User: A mostly helical site on an archaeal metal-binding protein mixes greasy side chains with charged ones. How can a nanobody cover the grease without burying unpaired charges?

Target: MKKQELIHLHGLLSEVRDRFERQTDSPLDFSNYTNQTTRPTSIHHSKNDHREAVLTLANGLTTEMEDTESETVVPHAD

Starting nanobody: QVQLQESGGGLVQAGGSLRLSCAASGTISIFNLMGWYRQAPGKERELVAGILSNGLTGYADSVKSRFTISRDNAKNTVYLQMNSLKPEDTAVYYCAAFYFGREISFYWGQGTQVTVSS

This is the structural model for those sequences.
């Protein structure tokens, strides 16, 4: 994945967060995201910085559901 | 391994509609995020739409209200309904899938051409 493609993903997730927060009084915890400095406009930050920011956004957005198990990899059962 | 297969591209008149599909196969049963990127000639690849596993959606400003993303988790498939198509929508459309484990696992499709003639 190229850095710019990751930055576009970062921007989309940030927009989803903004819309979700406007539509609900949900007490979603984005402290892991807000405690780091990389934003979608931080184009000179590293690809790894943007990857970590995306992870914190995605986790915050999916934790609100709590019943959504987004990780359903079938374990190797030998 | 994960493989993404797009379908539904083609040639359409301005104002027309197309529906893109992308089926995922492999060892991952549910992706945290699926979406569509597009690349027009001479331009960088841009994110068009994304849908999270919990149903939350996001769109680029250039396609809002005209495009609708949806997913069928049972079929591991994402769809992009494209209405009111414009010549500016002409691009190769790439399916993308993301698994947010300890690190981001990321997968591209091979792309499908969409051409909108005026």
């Amino acid at each position: 994945m190229k850095k710019q493609e990751l930055i576009h993903l970062h921007g989309l997730l940030s927009e989803v967060r903004d819309r979700f927060e406007r539509q609900t009084d949900s007490p979603l915890d984005f402290s892991n995201y807000t405690n780091q400095t990389t934003r979608p406009t931080s184009i000179h930050h590293s690809k790894n910085d943007h990857r970590e920011a995306v992870l914190t956004l995605a986790n915050g957005l999916t934790t609100e559901m709590e019943d959504t198990e987004s990780e359903t990899v079938v374990p190797h059962a030998d | 391994q994960v493989q993404l297969q797009e379908s539904g591209g083609g040639l359409v008149q301005a104002g027309g509609s197309l529906r893109l599909s992308c089926a995922a196969s492999g060892t991952i049963s549910i992706f945290n995020l699926m979406g569509w990127y597009r690349q027009a000639p001479g331009k960088e690849r841009e994110l068009v739409a994304g849908i999270l596993s919990n149903g939350l959606t996001g769109y680029a400003d250039s396609v809002k209200s005209r495009f609708t993303i949806s997913r069928d988790n049972a079929k591991n498939t994402v769809y992009l309904q494209m209405n009111s198509l414009k010549p500016e929508d002409t691009a190769v459309y790439y399916c993308a899938a993301f698994y947010f484990g300890r690190e981001i696992s990321f997968y591209w499709g091979q792309g499908t051409q969409v051409t909108v003639s005026s």

Reply: That depends on which side chain sits where. All structures and binding effects here are computed, and none is measured. Numbering is sequential along each chain, with no antibody scheme.

User: The first round is G50I, in the nanobody's CDR2, where glycine only grazes target L12. Does the variant gain or lose affinity?

Reply: It gains a great deal of predicted affinity and becomes the current lead. I50 rests against target L9, L12 and L13. The pose shifts, and binder Y37, L47 and L52 pick up target M1, L9 and L13, respectively. Isoleucine probably fills a gap that glycine leaves over these leucines.

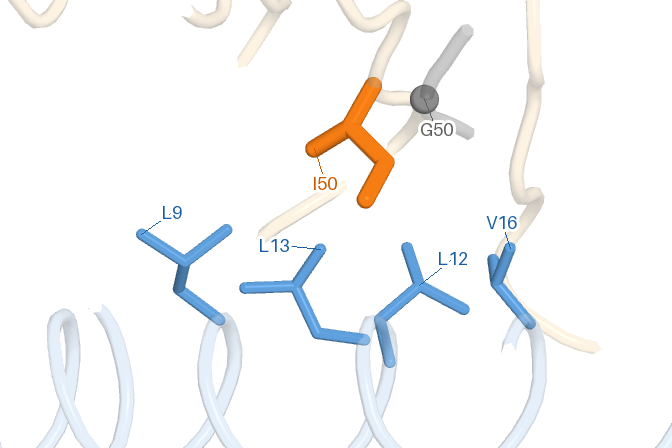
G50I beside target L9, L12, L13 and V16, with the old side chain gray, the new one orange and target residues blue. In every panel, a dashed line is a polar contact in that particular model; the description keeps to bonds found in a majority of the models.

User: Binder N32 in CDR1 and R102 in CDR3 make no lasting contact, while Y59 in CDR2 brushes target L12 and E15. What is the net effect of N32D+Y59F+R102P?

Reply: A large net loss in predicted binding. No reliable pose emerges. A new charge, a lost hydroxyl or proline's backbone constraint could each matter, but their effects cannot be separated.

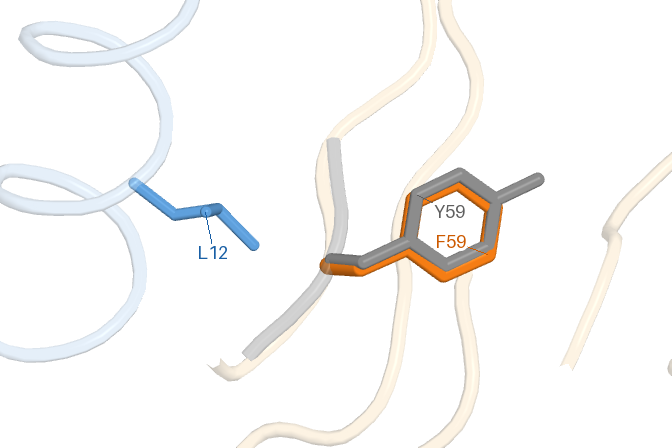
Y59F near target L12, with the variant laid onto the earlier pose.

User: Binder F106, in CDR3, lies against target M1. Does F106M lose affinity?

Reply: No, predicted affinity is preserved, and the lead stays as it is. M106 still meets M1, though binder W108 loses touch with target E5. A flexible hydrophobic chain seems an adequate substitute for the ring.

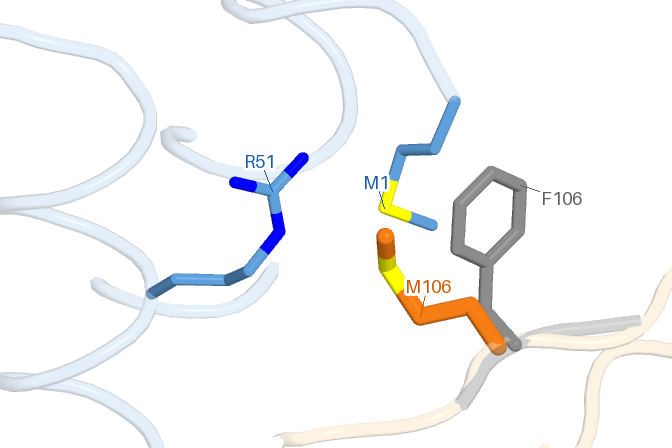
F106M with target M1 and R51.

User: Binder N32 has no regular partner on the target, so if I introduce N32L alone, does binding go down?

Reply: Yes, it is predicted to drop sharply, with no dependable pose. The contacts don't explain this. Since both variants that replace N32 fare badly, it may help shape CDR1.

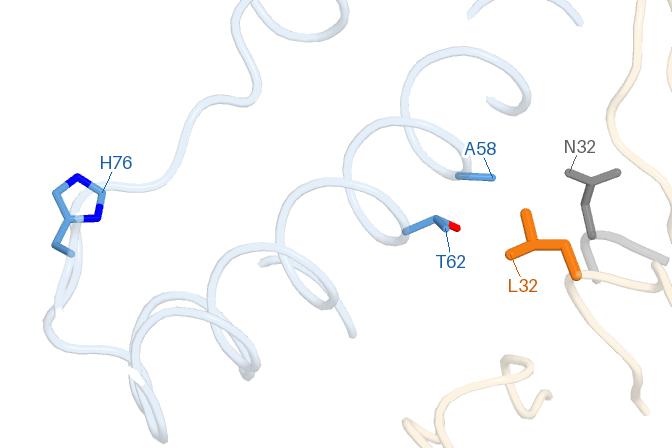
N32L with target A58, T62 and H76.

User: In the binder's CDR2, G58 skims target L12, V16 and R19, and Y59 skims L12 and E15. Y99 in CDR3 has no stable contact. Report the expected outcome of G58S+Y59D+Y99M.

Reply: Likely much impaired relative to the current lead. The nanobody adopts a different pose, with S58 touching target F20 and hydrogen-bonding to Q23, while D59 and M99 find no partner. Serine may crowd the helix, or aspartate may be repelled by target E15.

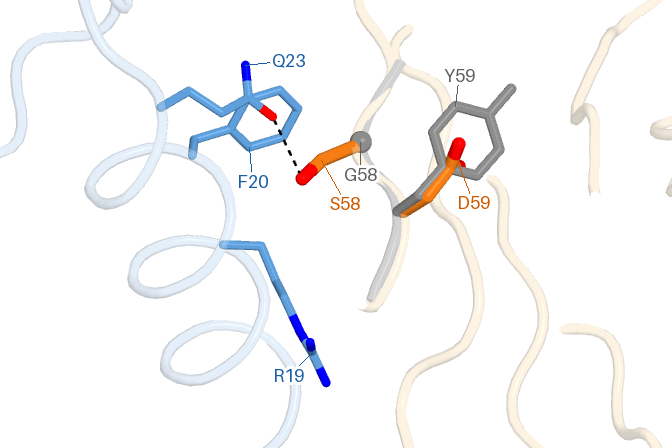
G58S and Y59D with target R19, F20 and Q23, the old binder laid onto the new pose.

User: Binder F100, in CDR3, covers target L55 and A58. Would you keep F100L or drop it?

Reply: Either way; predicted binding hardly shifts, so the lead retains F100 for now. L100 covers the same residues and reaches N59, while binder N54 and L56 lose their packing against target T62 and L61, respectively. This patch apparently needs no aromatic ring.

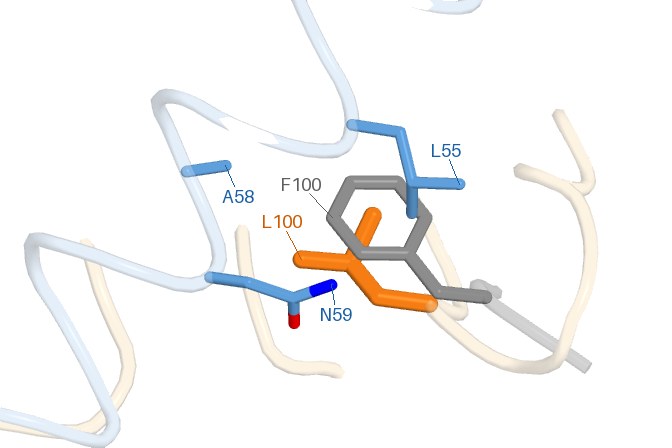
F100L with target L55, A58 and N59.

User: Binder G58 lightly touches target L12, V16 and R19, while Y99 and G101 in CDR3 hold no contact. Does G58D+Y99M+G101Y gain or lose affinity?

Reply: It loses much of its predicted affinity and has no convincing pose. Replacing two glycines adds bulk and limits backbone freedom, and aspartate would lie near target E15 as well as R19. Any of these might contribute.

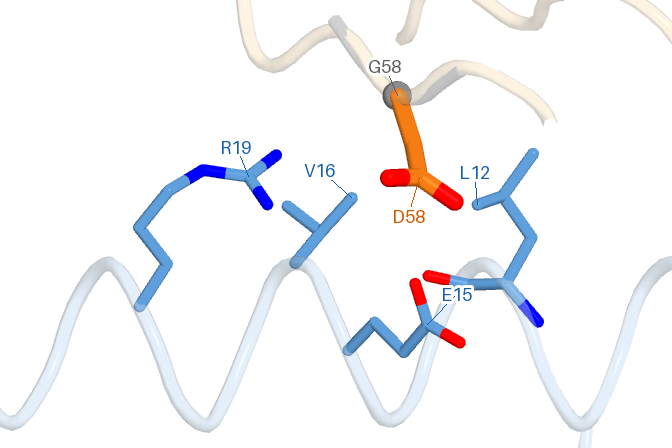
G58D with target L12, E15, V16 and R19, the variant laid onto the earlier pose.

User: Binder N54, in CDR2, hydrogen-bonds to the backbone of target L61 and touches T62. Y59 grazes L12 and E15, and Y99 is free. What is the net effect of N54Y+Y59V+Y99M?

Reply: A large computed loss. Y54 leans on target M65 without the hydrogen bond, V59 just brushes L12, and M99 stays free. The pose shifts, separating binder Y37 from target M1 and binder L52 from L13 and T62. The missing bond is a plausible but unproven contributor.

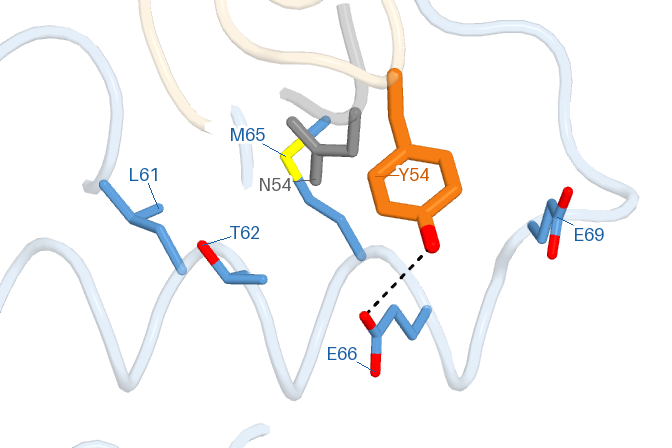
N54Y with target L61, T62, M65, E66 and E69.

User: Binder F100 sits on target L55 and A58. Does F100D lose affinity?

Reply: Yes, the predicted loss is severe, and no trustworthy pose remains. Since leucine is tolerated here, the likely problem is forcing a carboxylate to shed water against a nonpolar patch.

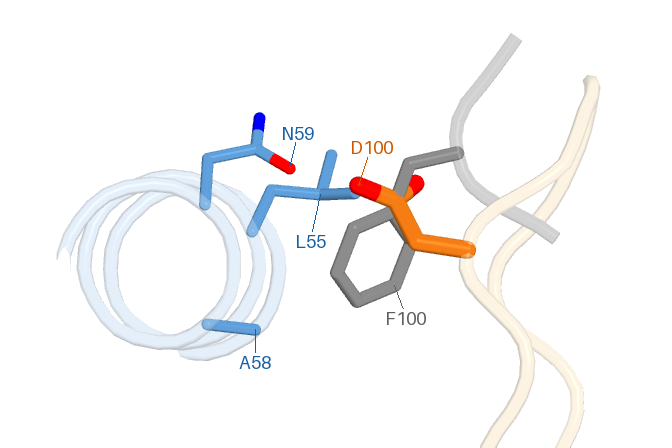
F100D with target L55, A58 and N59.

User: Binder Y99 doesn't engage the target, so if I introduce Y99F, does binding go down?

Reply: No, it holds steady in the prediction, and the lead is unchanged. F99 makes no lasting contact either, so the hydroxyl appears dispensable.

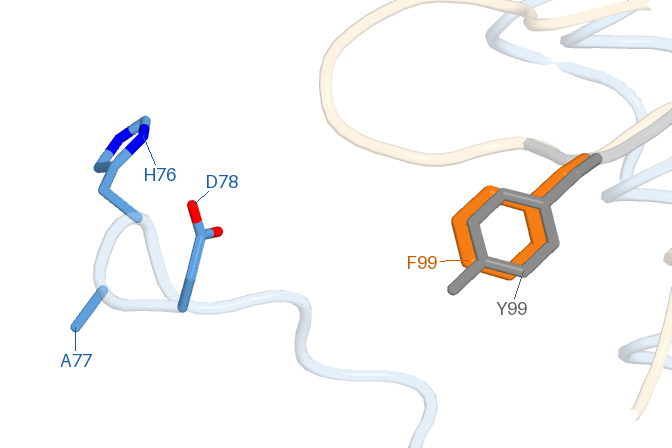
Y99F with target H76, A77 and D78.

User: Binder F106 contacts target M1. Report the expected outcome of F106W.

Reply: Likely far weaker than the current lead, with no well-defined pose. Phenylalanine and methionine both fit, which suggests that tryptophan's double ring is too bulky for this spot.

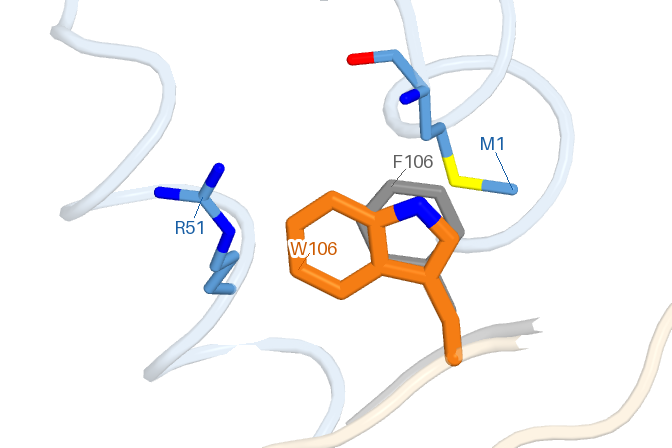
F106W with target M1 and R51, the variant laid onto the earlier pose.

User: Binder I30 in CDR1 and Y99 lack steady contacts, and G58 skims target L12, V16 and R19. Would you keep I30N+G58L+Y99S or drop it?

Reply: Drop it; predicted binding suffers badly, and the pose is unresolved. Leucine may not fit where glycine lies so near the helix, although the other mutations could disturb their own loops.

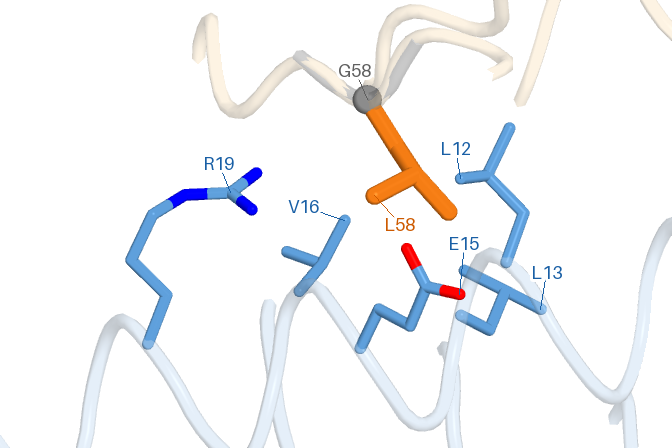
G58L with target L12, L13, E15, V16 and R19, the variant laid onto the earlier pose.

User: Binder N54 bonds to target L61's backbone and touches T62, Y59 brushes L12 and E15, and I104 in CDR3 meets R51 and L55. Does N54L+Y59R+I104V gain or lose affinity?

Reply: It loses predicted affinity, plainly but not drastically. R59 and V104 keep their predecessors' contacts, while L54 rests on target M65 and cannot make the side-chain hydrogen bond. That may matter, though the mutation isn't tested alone.

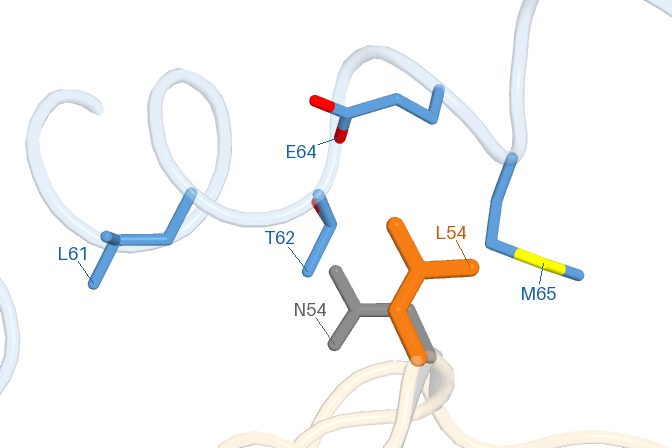
N54L with target L61, T62, E64 and M65.

User: In the binder's CDR3, Y99 is free, F100 covers target L55 and A58, and I104 meets R51 and L55. What is the net effect of Y99R+F100L+I104F?

Reply: A clear net gain in predicted binding, making this the current lead. R99 has no regular partner, and L100 keeps L55 and A58. F104 retains R51 and L55 and adds M1, L6 and V54. Meanwhile binder Y37, I50 and N54 lose target M1, L9 and T62, respectively.

The larger ring may fill a hydrophobic recess between the target's N-terminus and its later helix. F100L alone is neutral, but neither of the other mutations is isolated, so the gain belongs to the combination.

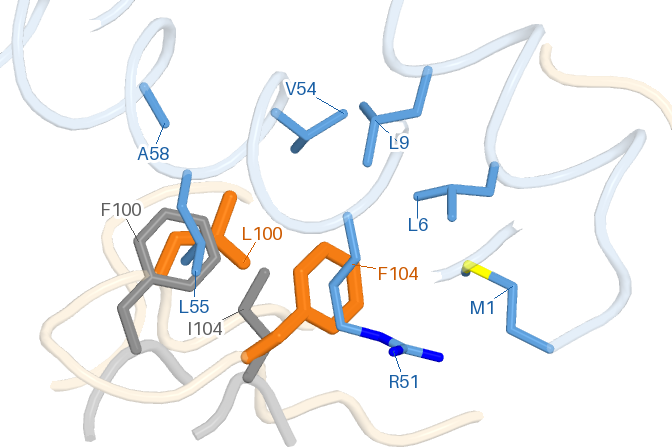
I104F and F100L with target M1, L6, L9, R51, V54, L55 and A58.

User: Binder N54 now touches target M65 and still bonds to the backbone of L61. Does N54E lose affinity?

Reply: Yes, a great deal is lost in the prediction, and no credible pose forms. Glutamate cannot donate a hydrogen bond to a backbone carbonyl, and it brings negative charge toward an acidic stretch of the target. Both probably hurt.

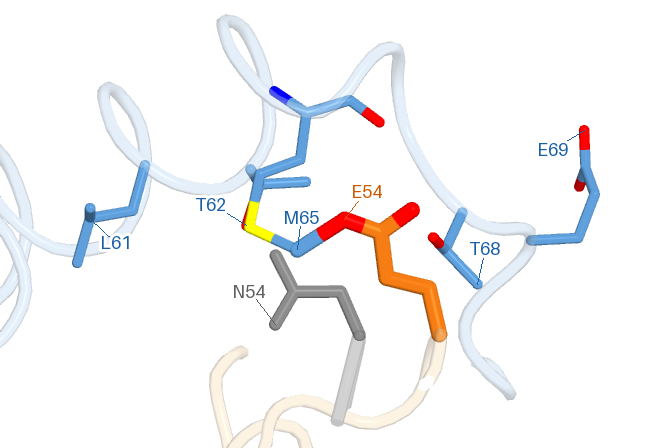
N54E with target L61, T62, M65, T68 and E69.

User: Aspartate is closer in shape to that asparagine beside target L61 and M65, so if I introduce N54D, does binding go down?

Reply: Yes, modelled binding drops steeply, again without a settled pose. Matching size is apparently not enough. The tyrosine, leucine, glutamate and aspartate variants all lack the amide and all fare worse, consistent with a need for its hydrogen bond.

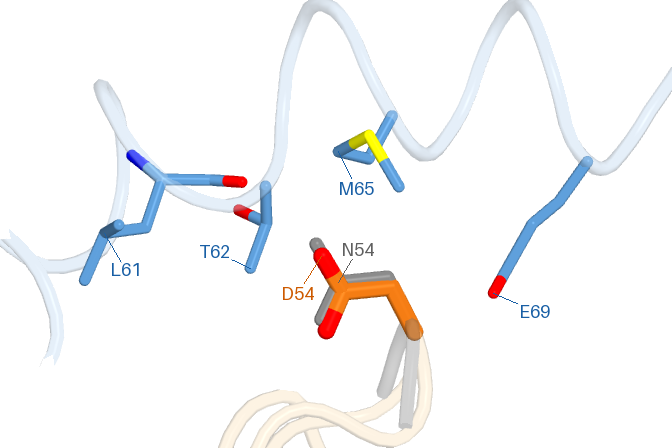
N54D with target L61, T62, M65 and E69, the variant laid onto the earlier pose.

User: Binder L33, in CDR1, rests on target L9 and L13. In CDR2, G55 is free and G58 grazes L12, V16 and R19. Report the expected outcome of L33F+G55S+G58A.

Reply: Likely much impaired. F33 keeps both leucines and adds target A58, binder A58 presses on target L12, and S55 stays free. Binder F104 gains L9 but loses M1 and L55. Added bulk may displace CDR3 or strain CDR2, though no single mutation can be blamed.

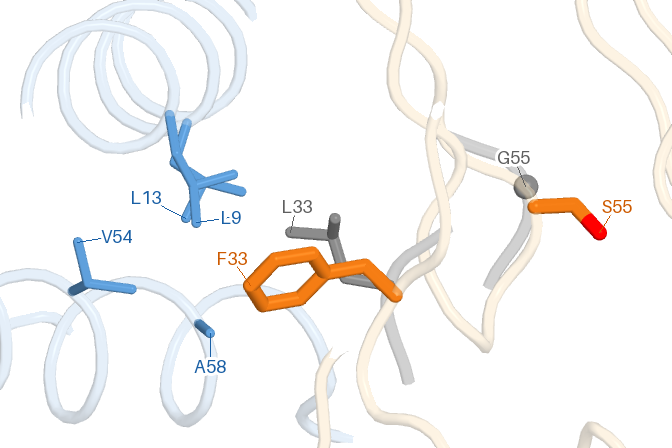
L33F and G55S with target L9, L13, V54 and A58.

User: Which design comes out best, and what does this target want?

Reply: The best carries G50I+Y99R+F100L+I104F. Its predicted binding is far better than the start's, and its interface is modelled with confidence.

Final nanobody: QVQLQESGGGLVQAGGSLRLSCAASGTISIFNLMGWYRQAPGKERELVAIILSNGLTGYADSVKSRFTISRDNAKNTVYLQMNSLKPEDTAVYYCAAFRLGREFSFYWGQGTQVTVSS

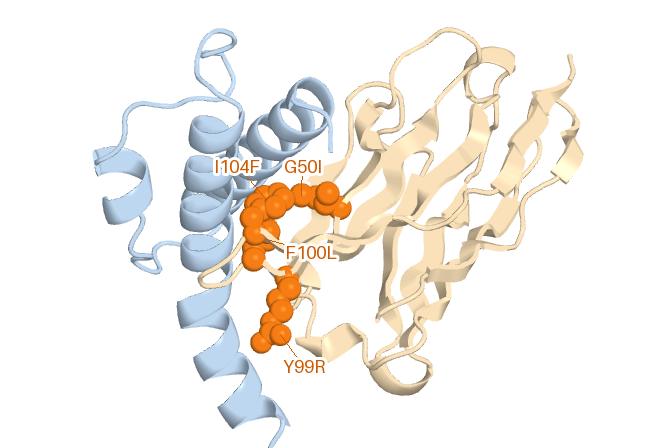
The whole final complex, with the target pale blue, the binder pale orange and side chains that differ from the start as orange spheres.

The predictions favor hydrophobic side chains sized to their spaces. Binder L33, L47, I50 and L52 cover the target's L9, L12 and L13 patch, with isoleucine at 50 the clearest single gain. In CDR3, they favor leucine or phenylalanine at 100 and phenylalanine or methionine at 106. The best design also has F104 spanning target M1 to L55, alongside F98 on M1 and L9.

Polar contacts frame this core. Binder R45 forms a salt bridge with target E5, Y37 bonds to E5's backbone, and the backbones of L47, T57 and G101 bond to target H8, R19 and N59, respectively. Binder S53 bonds to target E66, and N54 to the backbone of L61.

The predictions argue against acids at binder positions 54 and 100, tryptophan at 106, and replacing N32 despite its lack of contacts. Glycine is also the safer choice at 58, since every variant replacing it fares much worse, though always alongside other mutations.